The binder, an antibody Fv, covers a surface of an AsnC-family transcriptional regulator from Pseudomonadota where a helix bearing phenylalanines and glutamates lies beside an arginine-rich strand and an acidic loop.

Target sequence: MTFIVMVELERERIDQLDAFRRIVRKEVQVQQCYYVTGEADFTLICTARNMADFEALTQRLFFENANVRRFRTSVVMDRAKVGLSVSTEEE

Starting design: VH: QVQLQESGPGLVKPSETLSLTCTVSGGSIRYNDWSWVRQPPGKGLEWIGYIEHDGRTYYNPSLKSRLTISVDMSKSQFSLTLSSATAADTAVYYCARIFIYDDLPIARYWGQGTLVTVSS VL: DIVMTQSPLSLPVTPGEPASISCRSSQSLVYSLGRNGLAWYLQKPGQSPQLLIYLASNRTSGVPDRFSGSGSGTDFTLKISRVEAEDVGVYYCMQNFERPPTFGQGTRLEIK

All structures and binding outcomes here are computed rather than measured, with designs compared by the score a model gives their interface. Numbering is sequential along each chain, not by an antibody scheme. Each step mutates the working design, the best so far, and its mutations are carried forward only if they improve on it.

## Step 1

Heavy-chain R108→V + light-chain N58→K is predicted to weaken binding greatly. R108 lies against target F63 and E64 and hydrogen-bonds to the F63 backbone, while N58 hydrogen-bonds to target E55. The mutant cannot be placed reliably, so its contacts are unknown. Valine's side chain cannot donate a hydrogen bond, a plausible cost, but the two mutations are not separated.

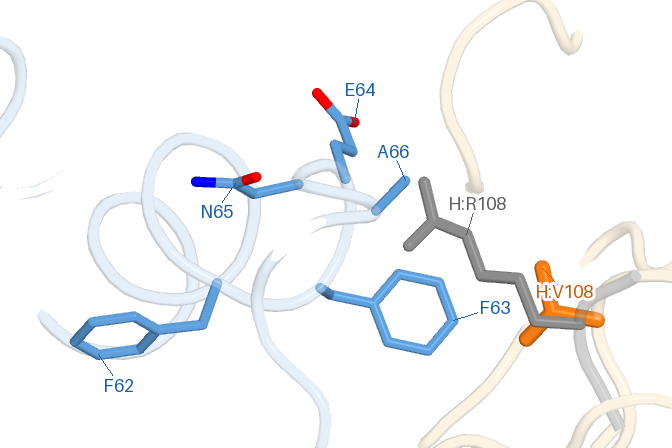
Heavy-chain R108→V near target F63 and E64, with the old side chain in gray, the new one in orange and target residues in blue. Dashes in these pictures mark polar contacts in a single prediction; the discussion ignores those that don't recur across predictions.

## Step 2

With heavy-chain G27→M, the modelled interaction gets weaker. This CDR-H1 glycine only grazes target E10, and the methionine variant has no dependable bound structure. The loop may need glycine's small size or backbone freedom.

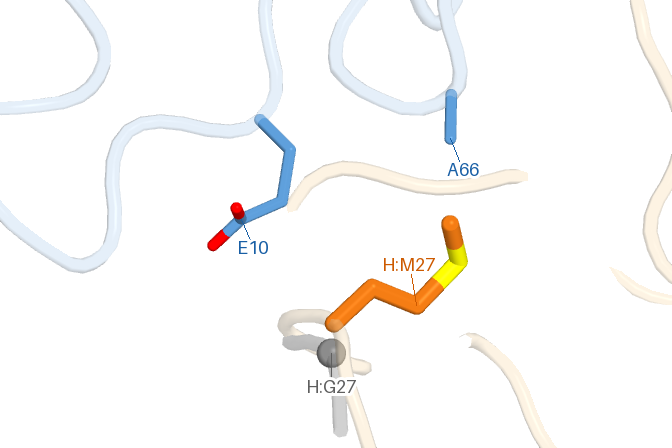
Heavy-chain G27→M with target E10 and A66.

## Step 3

Heavy-chain I100→L + Y101→V leaves predicted binding about the same. In CDR-H3, leucine keeps isoleucine's contact with target R70 and its backbone bond to F71, but not that to R69. Valine touches target F71, as tyrosine does, and adds F63. Other contacts lapse, including heavy-chain F99 with target F62, so gains and losses may cancel.

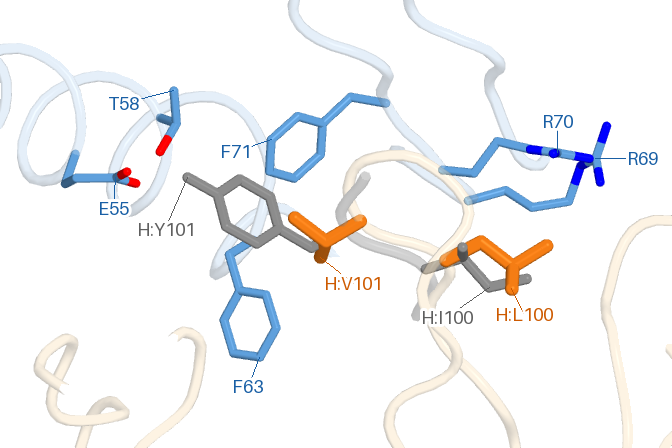
Heavy-chain I100→L + Y101→V with target F63, R69, R70 and F71.

## Step 4

Light-chain S61→R is neither superior nor inferior by the score. Either residue at this CDR-L2 position rests against target E64 and hydrogen-bonds to it through the backbone, an interaction that needs no particular side chain. Arginine adds no salt bridge.

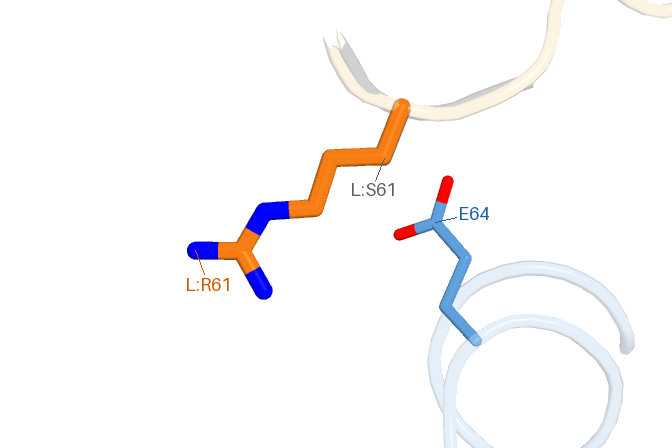
Light-chain S61→R beside target E64.

## Step 5

Heavy-chain N32→R + H53→T is about as likely to bind as the working design, by the model. In CDR-H1, arginine trades asparagine's contact with target R69 for a salt bridge to E10 and bonds to the A66 and V68 backbones. In CDR-H2, threonine still touches target R69 but lacks histidine's hydrogen bond, and heavy-chain R97 loses its bond to target A66. These losses may offset the additions.

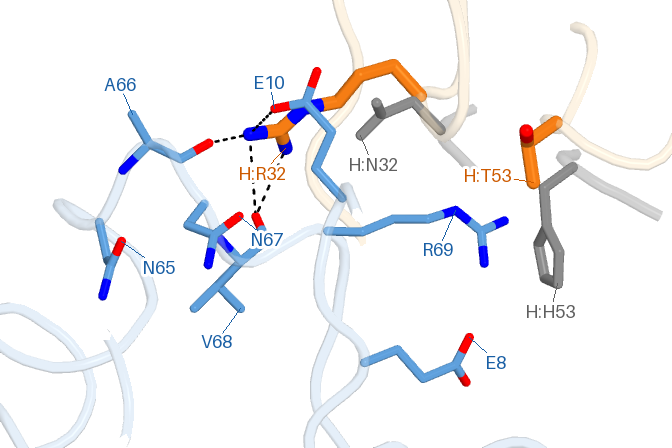
Heavy-chain N32→R + H53→T with target E10, A66, V68 and R69.

## Step 6

Heavy-chain Y101→Q is predicted to strengthen binding and enters the working design. Both side chains lie against target F71, so that contact does not explain the gain. A slimmer, polar residue may better suit a site bordered by target E55, to which Q101 hydrogen-bonds in models of designs that inherit it.

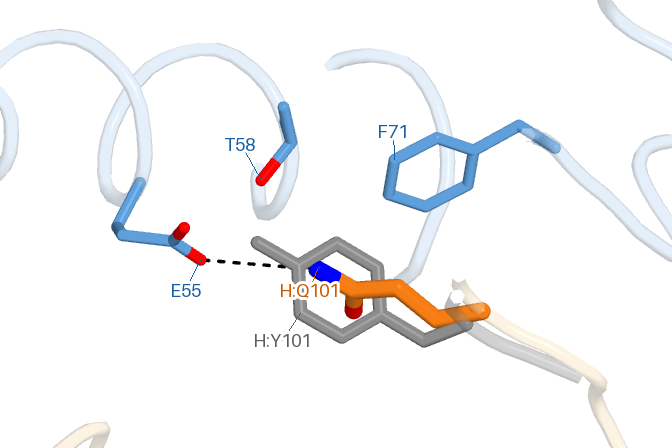
Heavy-chain Y101→Q with target E55, T58 and F71.

## Step 7

Light-chain Y31→A + N58→R is superior by the score, and both mutations are kept. Position 31 in CDR-L1 has no lasting target contact before or after. In CDR-L2, N58 hydrogen-bonds to target E55, whereas arginine stretches along E55 and A56 and bonds to Q59. Heavy-chain R97 also gains a salt bridge to target E10. A long, positive side chain plausibly suits this acidic helix, although the alanine may contribute indirectly.

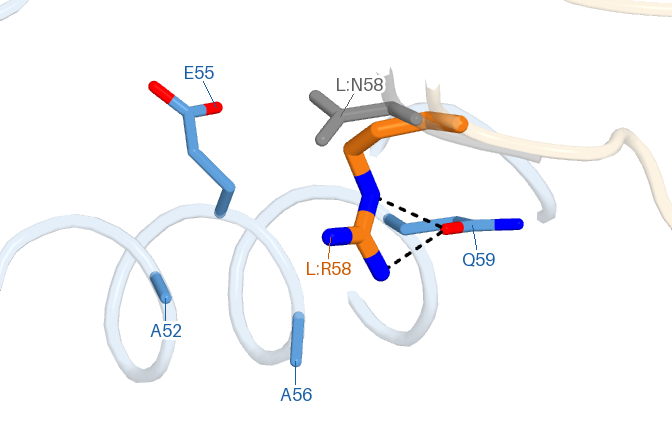
Light-chain N58→R with target E55, A56 and Q59.

## Step 8

The heavy-chain H53→Y + D102→Y variant is expected to be a much weaker binder. H53 hydrogen-bonds to target R69. D102, in CDR-H3, pairs its backbone with target F71, touches R72 and hydrogen-bonds to T73. No trustworthy complex emerges for the mutant. Bulky rings may disrupt these close polar contacts along the strand, with either mutation or both responsible.

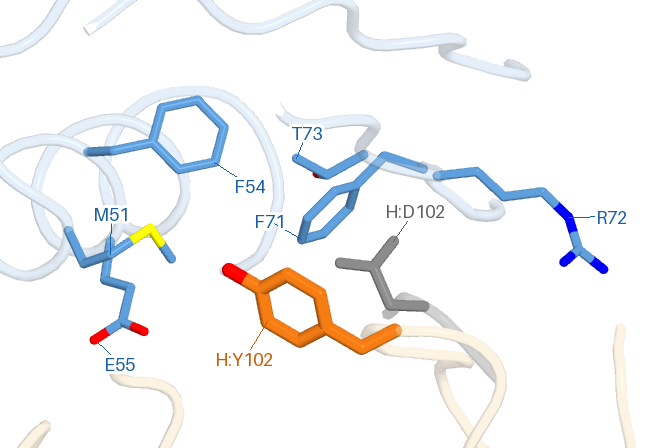
Heavy-chain D102→Y with target F71, R72 and T73.

## Step 9

Heavy-chain D33→E + light-chain Y54→S makes the modelled interaction far weaker. Either acid at position 33 only brushes target R69. The framework residue Y54 covers target Q59 and F63, whereas serine hardly reaches F63. Light-chain R58 shifts from target E55 toward those residues, and the salt bridge from heavy-chain E52 to target R70 disappears. Lost aromatic cover on the helix is a likely, though unisolated, cause.

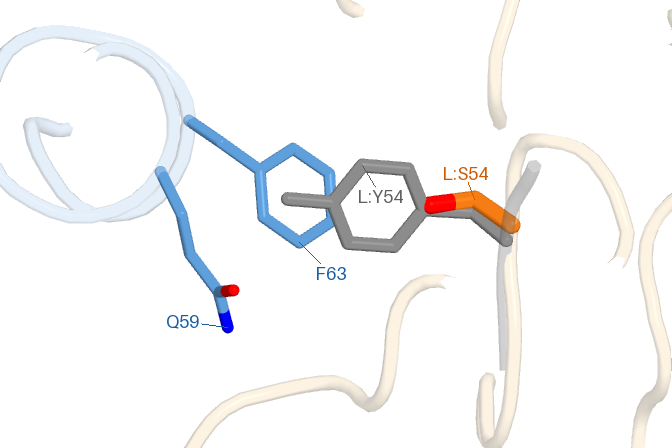
Light-chain Y54→S with target Q59 and F63.

## Step 10

With heavy-chain D102→S + D103→G, the design is far less likely to bind, by the model. D102 hydrogen-bonds to target F71 and T73, and D103 forms salt bridges with target R70 and R72. The mutant's position is too uncertain to assign contacts. Removing both acids probably spoils the charge match with the basic strand, and glycine may loosen the loop.

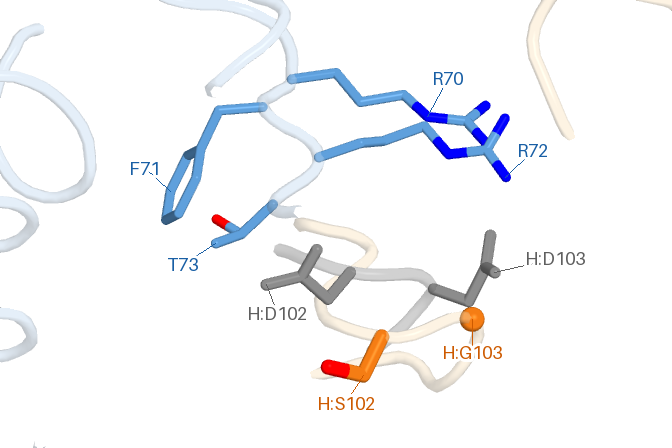
Heavy-chain D102→S + D103→G with target R70, F71, R72 and T73.

## Step 11

Heavy-chain D33→L + R56→W is inferior by the score. Position 33 stays at the margin of target R69, and position 56 has no stable contact as either residue. The cost may come from CDR-H1 rearranging: heavy-chain R30 gains a salt bridge to target E12, while heavy-chain S28 and Y31 lose their backbone bonds to target E10 and R69, respectively.

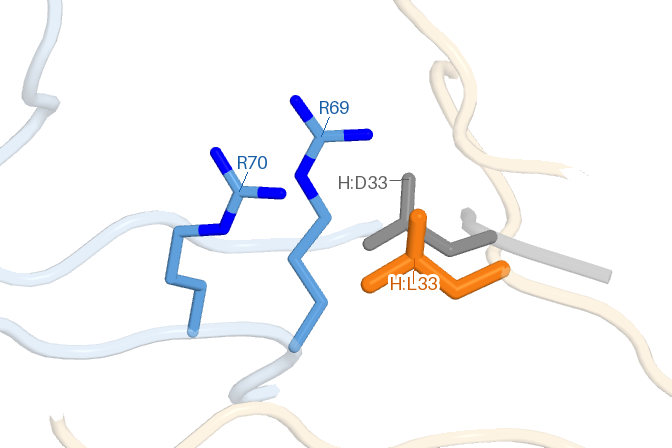
Heavy-chain D33→L with target R69 and R70.

## Step 12

After heavy-chain H53→N, the modelled interaction is essentially unchanged, and histidine stays. Asparagine reproduces both the contact and the hydrogen bond with target R69, suggesting that a compact polar group serves here as well as a ring.

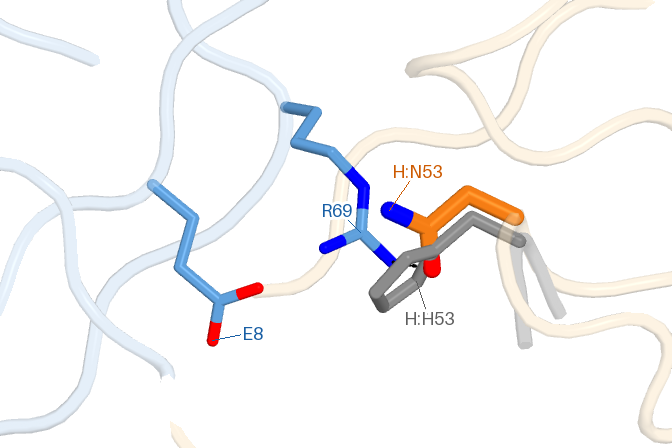
Heavy-chain H53→N with target E8 and R69.

## Step 13

Light-chain R35→L + T60→V is expected to give a stronger binder, and the pair is carried forward. In CDR-L1, leucine remains against target E55 but gives up arginine's salt bridge. In CDR-L2, valine touches target F63, as threonine does. Replacing a hydroxyl with a methyl may suit that aromatic neighbor, but no new contact explains the gain or assigns it to either mutation.

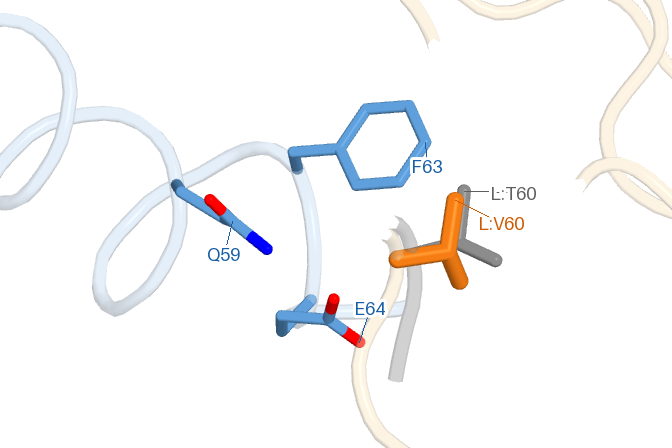
Light-chain T60→V with target Q59, F63 and E64.

## Step 14

Heavy-chain E52→L + R108→K is level with the working design by the score and is not adopted. Leucine loses the CDR-H2 salt bridge to target R70. Lysine loses arginine's bridge to target E64 but preserves the contact with F63 and the bond to its backbone. Both salt bridges therefore appear dispensable in this setting.

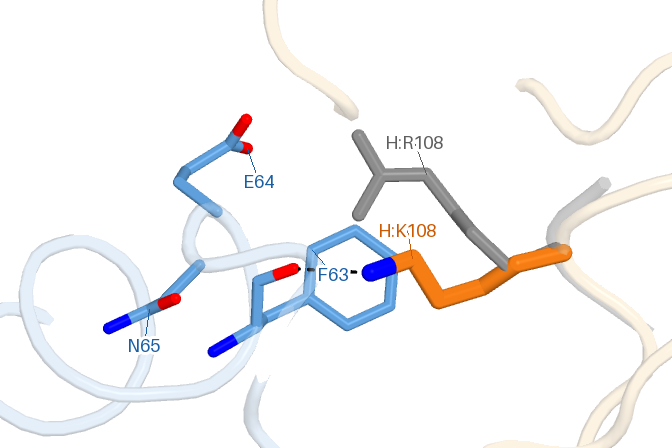
Heavy-chain R108→K with target F63, E64 and N65.

## Step 15

Heavy-chain I29→P + F99→S is predicted to weaken binding. Neither residue at position 29 engages the target consistently. F99, in CDR-H3, nestles among target F62, F63, V68, R69 and F71, while serine merely skims V68 and R69. Vacating this largely hydrophobic site is a likely cost, although proline may also distort CDR-H1, where heavy-chain Y31 loses contact with target R11.

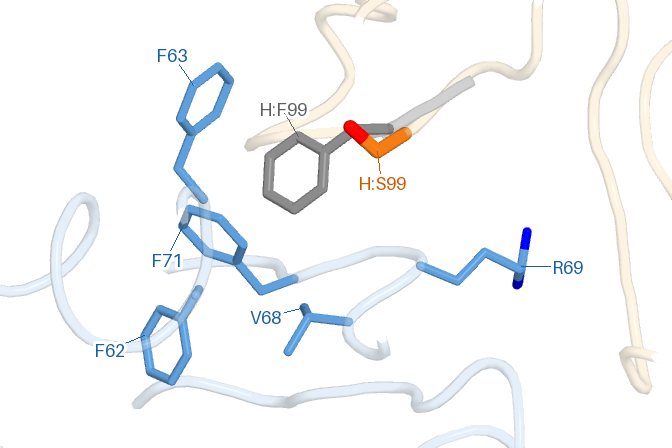
Heavy-chain F99→S with target F62, F63, V68, R69 and F71.

## Step 16

By the model, heavy-chain R97→F + Y109→V is less likely to bind. At the base of CDR-H3, R97 forms a salt bridge with target E10 and bonds to the backbone of target A66, which Y109 lightly touches. Neither replacement holds a contact. Phenylalanine offers no charge or hydrogen-bond donor, which may account for part of the decline.

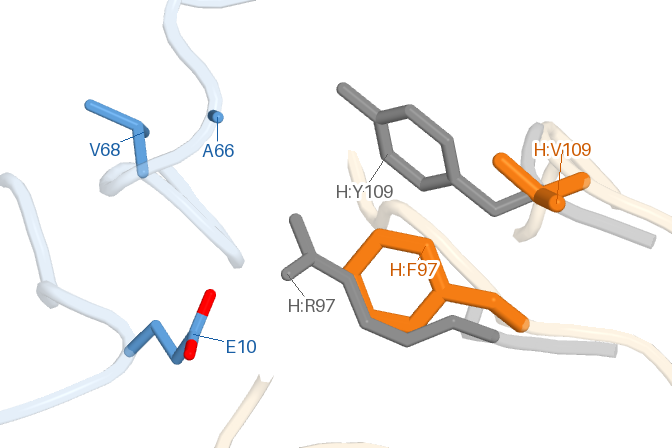
Heavy-chain R97→F + Y109→V with target E10, A66 and V68.

## Step 17

With heavy-chain G27→W + F99→L, the modelled interaction gets weaker. Tryptophan meets target E10 more fully than glycine, but heavy-chain R97 loses its salt bridge there. Leucine retains target F63, V68 and R69 but, unlike phenylalanine, misses F62 and F71. Incomplete filling of the aromatic site, bulk in CDR-H1, or both could be responsible.

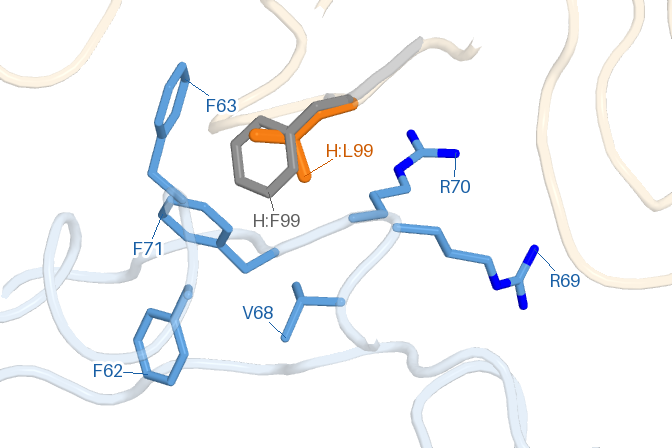
Heavy-chain F99→L with target F62, F63, V68 and F71.

## Step 18

Heavy-chain R108→K + light-chain S32→Y is superior by the score, and both are retained. Lysine again keeps the interactions with target F63 and drops the salt bridge to E64. In CDR-L1, serine has no persistent contact, whereas tyrosine reaches far enough to hydrogen-bond to the target T73 backbone. That bond is a plausible source of the gain, though neither mutation is tested alone.

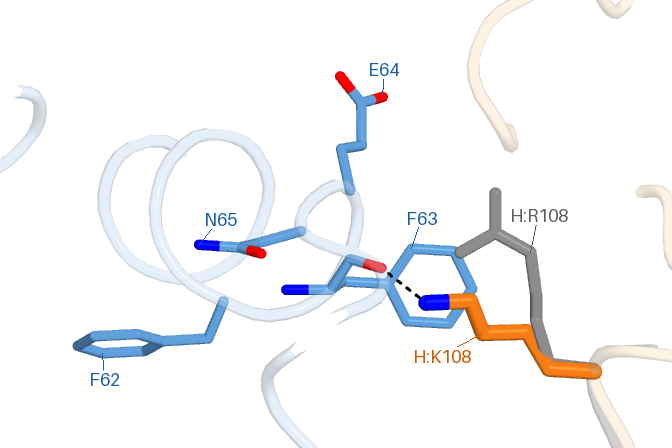
Heavy-chain R108→K with target F62, F63, E64 and N65.

## The resulting design

The best design carries heavy-chain Y101→Q + R108→K and light-chain Y31→A + S32→Y + R35→L + N58→R + T60→V. It is expected to be a much stronger binder than the starting design, and its interface is modelled with confidence.

Final design: VH: QVQLQESGPGLVKPSETLSLTCTVSGGSIRYNDWSWVRQPPGKGLEWIGYIEHDGRTYYNPSLKSRLTISVDMSKSQFSLTLSSATAADTAVYYCARIFIQDDLPIAKYWGQGTLVTVSS VL: DIVMTQSPLSLPVTPGEPASISCRSSQSLVAYLGLNGLAWYLQKPGQSPQLLIYLASRRVSGVPDRFSGSGSGTDFTLKISRVEAEDVGVYYCMQNFERPPTFGQGTRLEIK

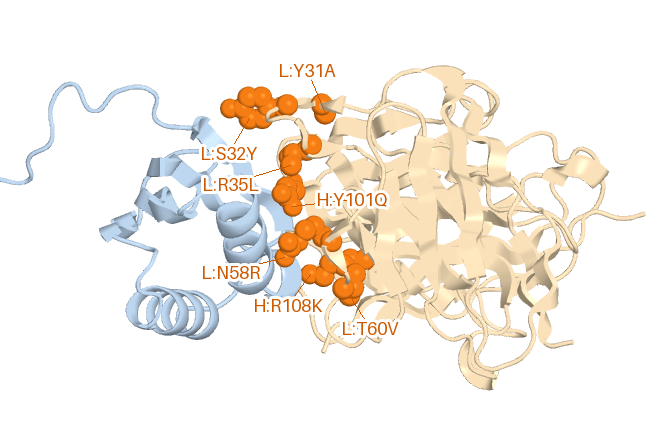
The whole final complex, with the target in pale blue, the binder in pale orange and side chains that differ from the start as orange spheres.

## What the target wants

Along the target strand from R69 to T73, the predictions favor backbone pairing by heavy-chain residues 100 and 102, with aspartates kept at 102 and 103. Heavy-chain 99 is best as a phenylalanine among target F62, F63 and F71, and 101 as a glutamine near target E55. Histidine or asparagine at heavy-chain 53 serves target R69, and tyrosine at light-chain 32 reaches target T73.

On the helix, they favor surrounding target F63 with aromatic or aliphatic groups, namely light-chain L51, Y54 and V60, while lysine or arginine at heavy-chain 108 bonds to its backbone. Arginines suit light-chain 58, alongside target E55 and Q59, and heavy-chain 97, facing target E10.

The predictions disfavor enlarging heavy-chain G27, shrinking heavy-chain F99 or light-chain Y54, placing tyrosines at heavy-chain 53 and 102, removing both CDR-H3 aspartates, and making heavy-chain 97, 108 or the pair 33 and 56 hydrophobic. Most of these preferences come from paired mutations, so individual assignments remain tentative. Overall, backbone hydrogen bonds and close packing around the target's phenylalanines appear to be a better guide to predicted binding than extra salt bridges.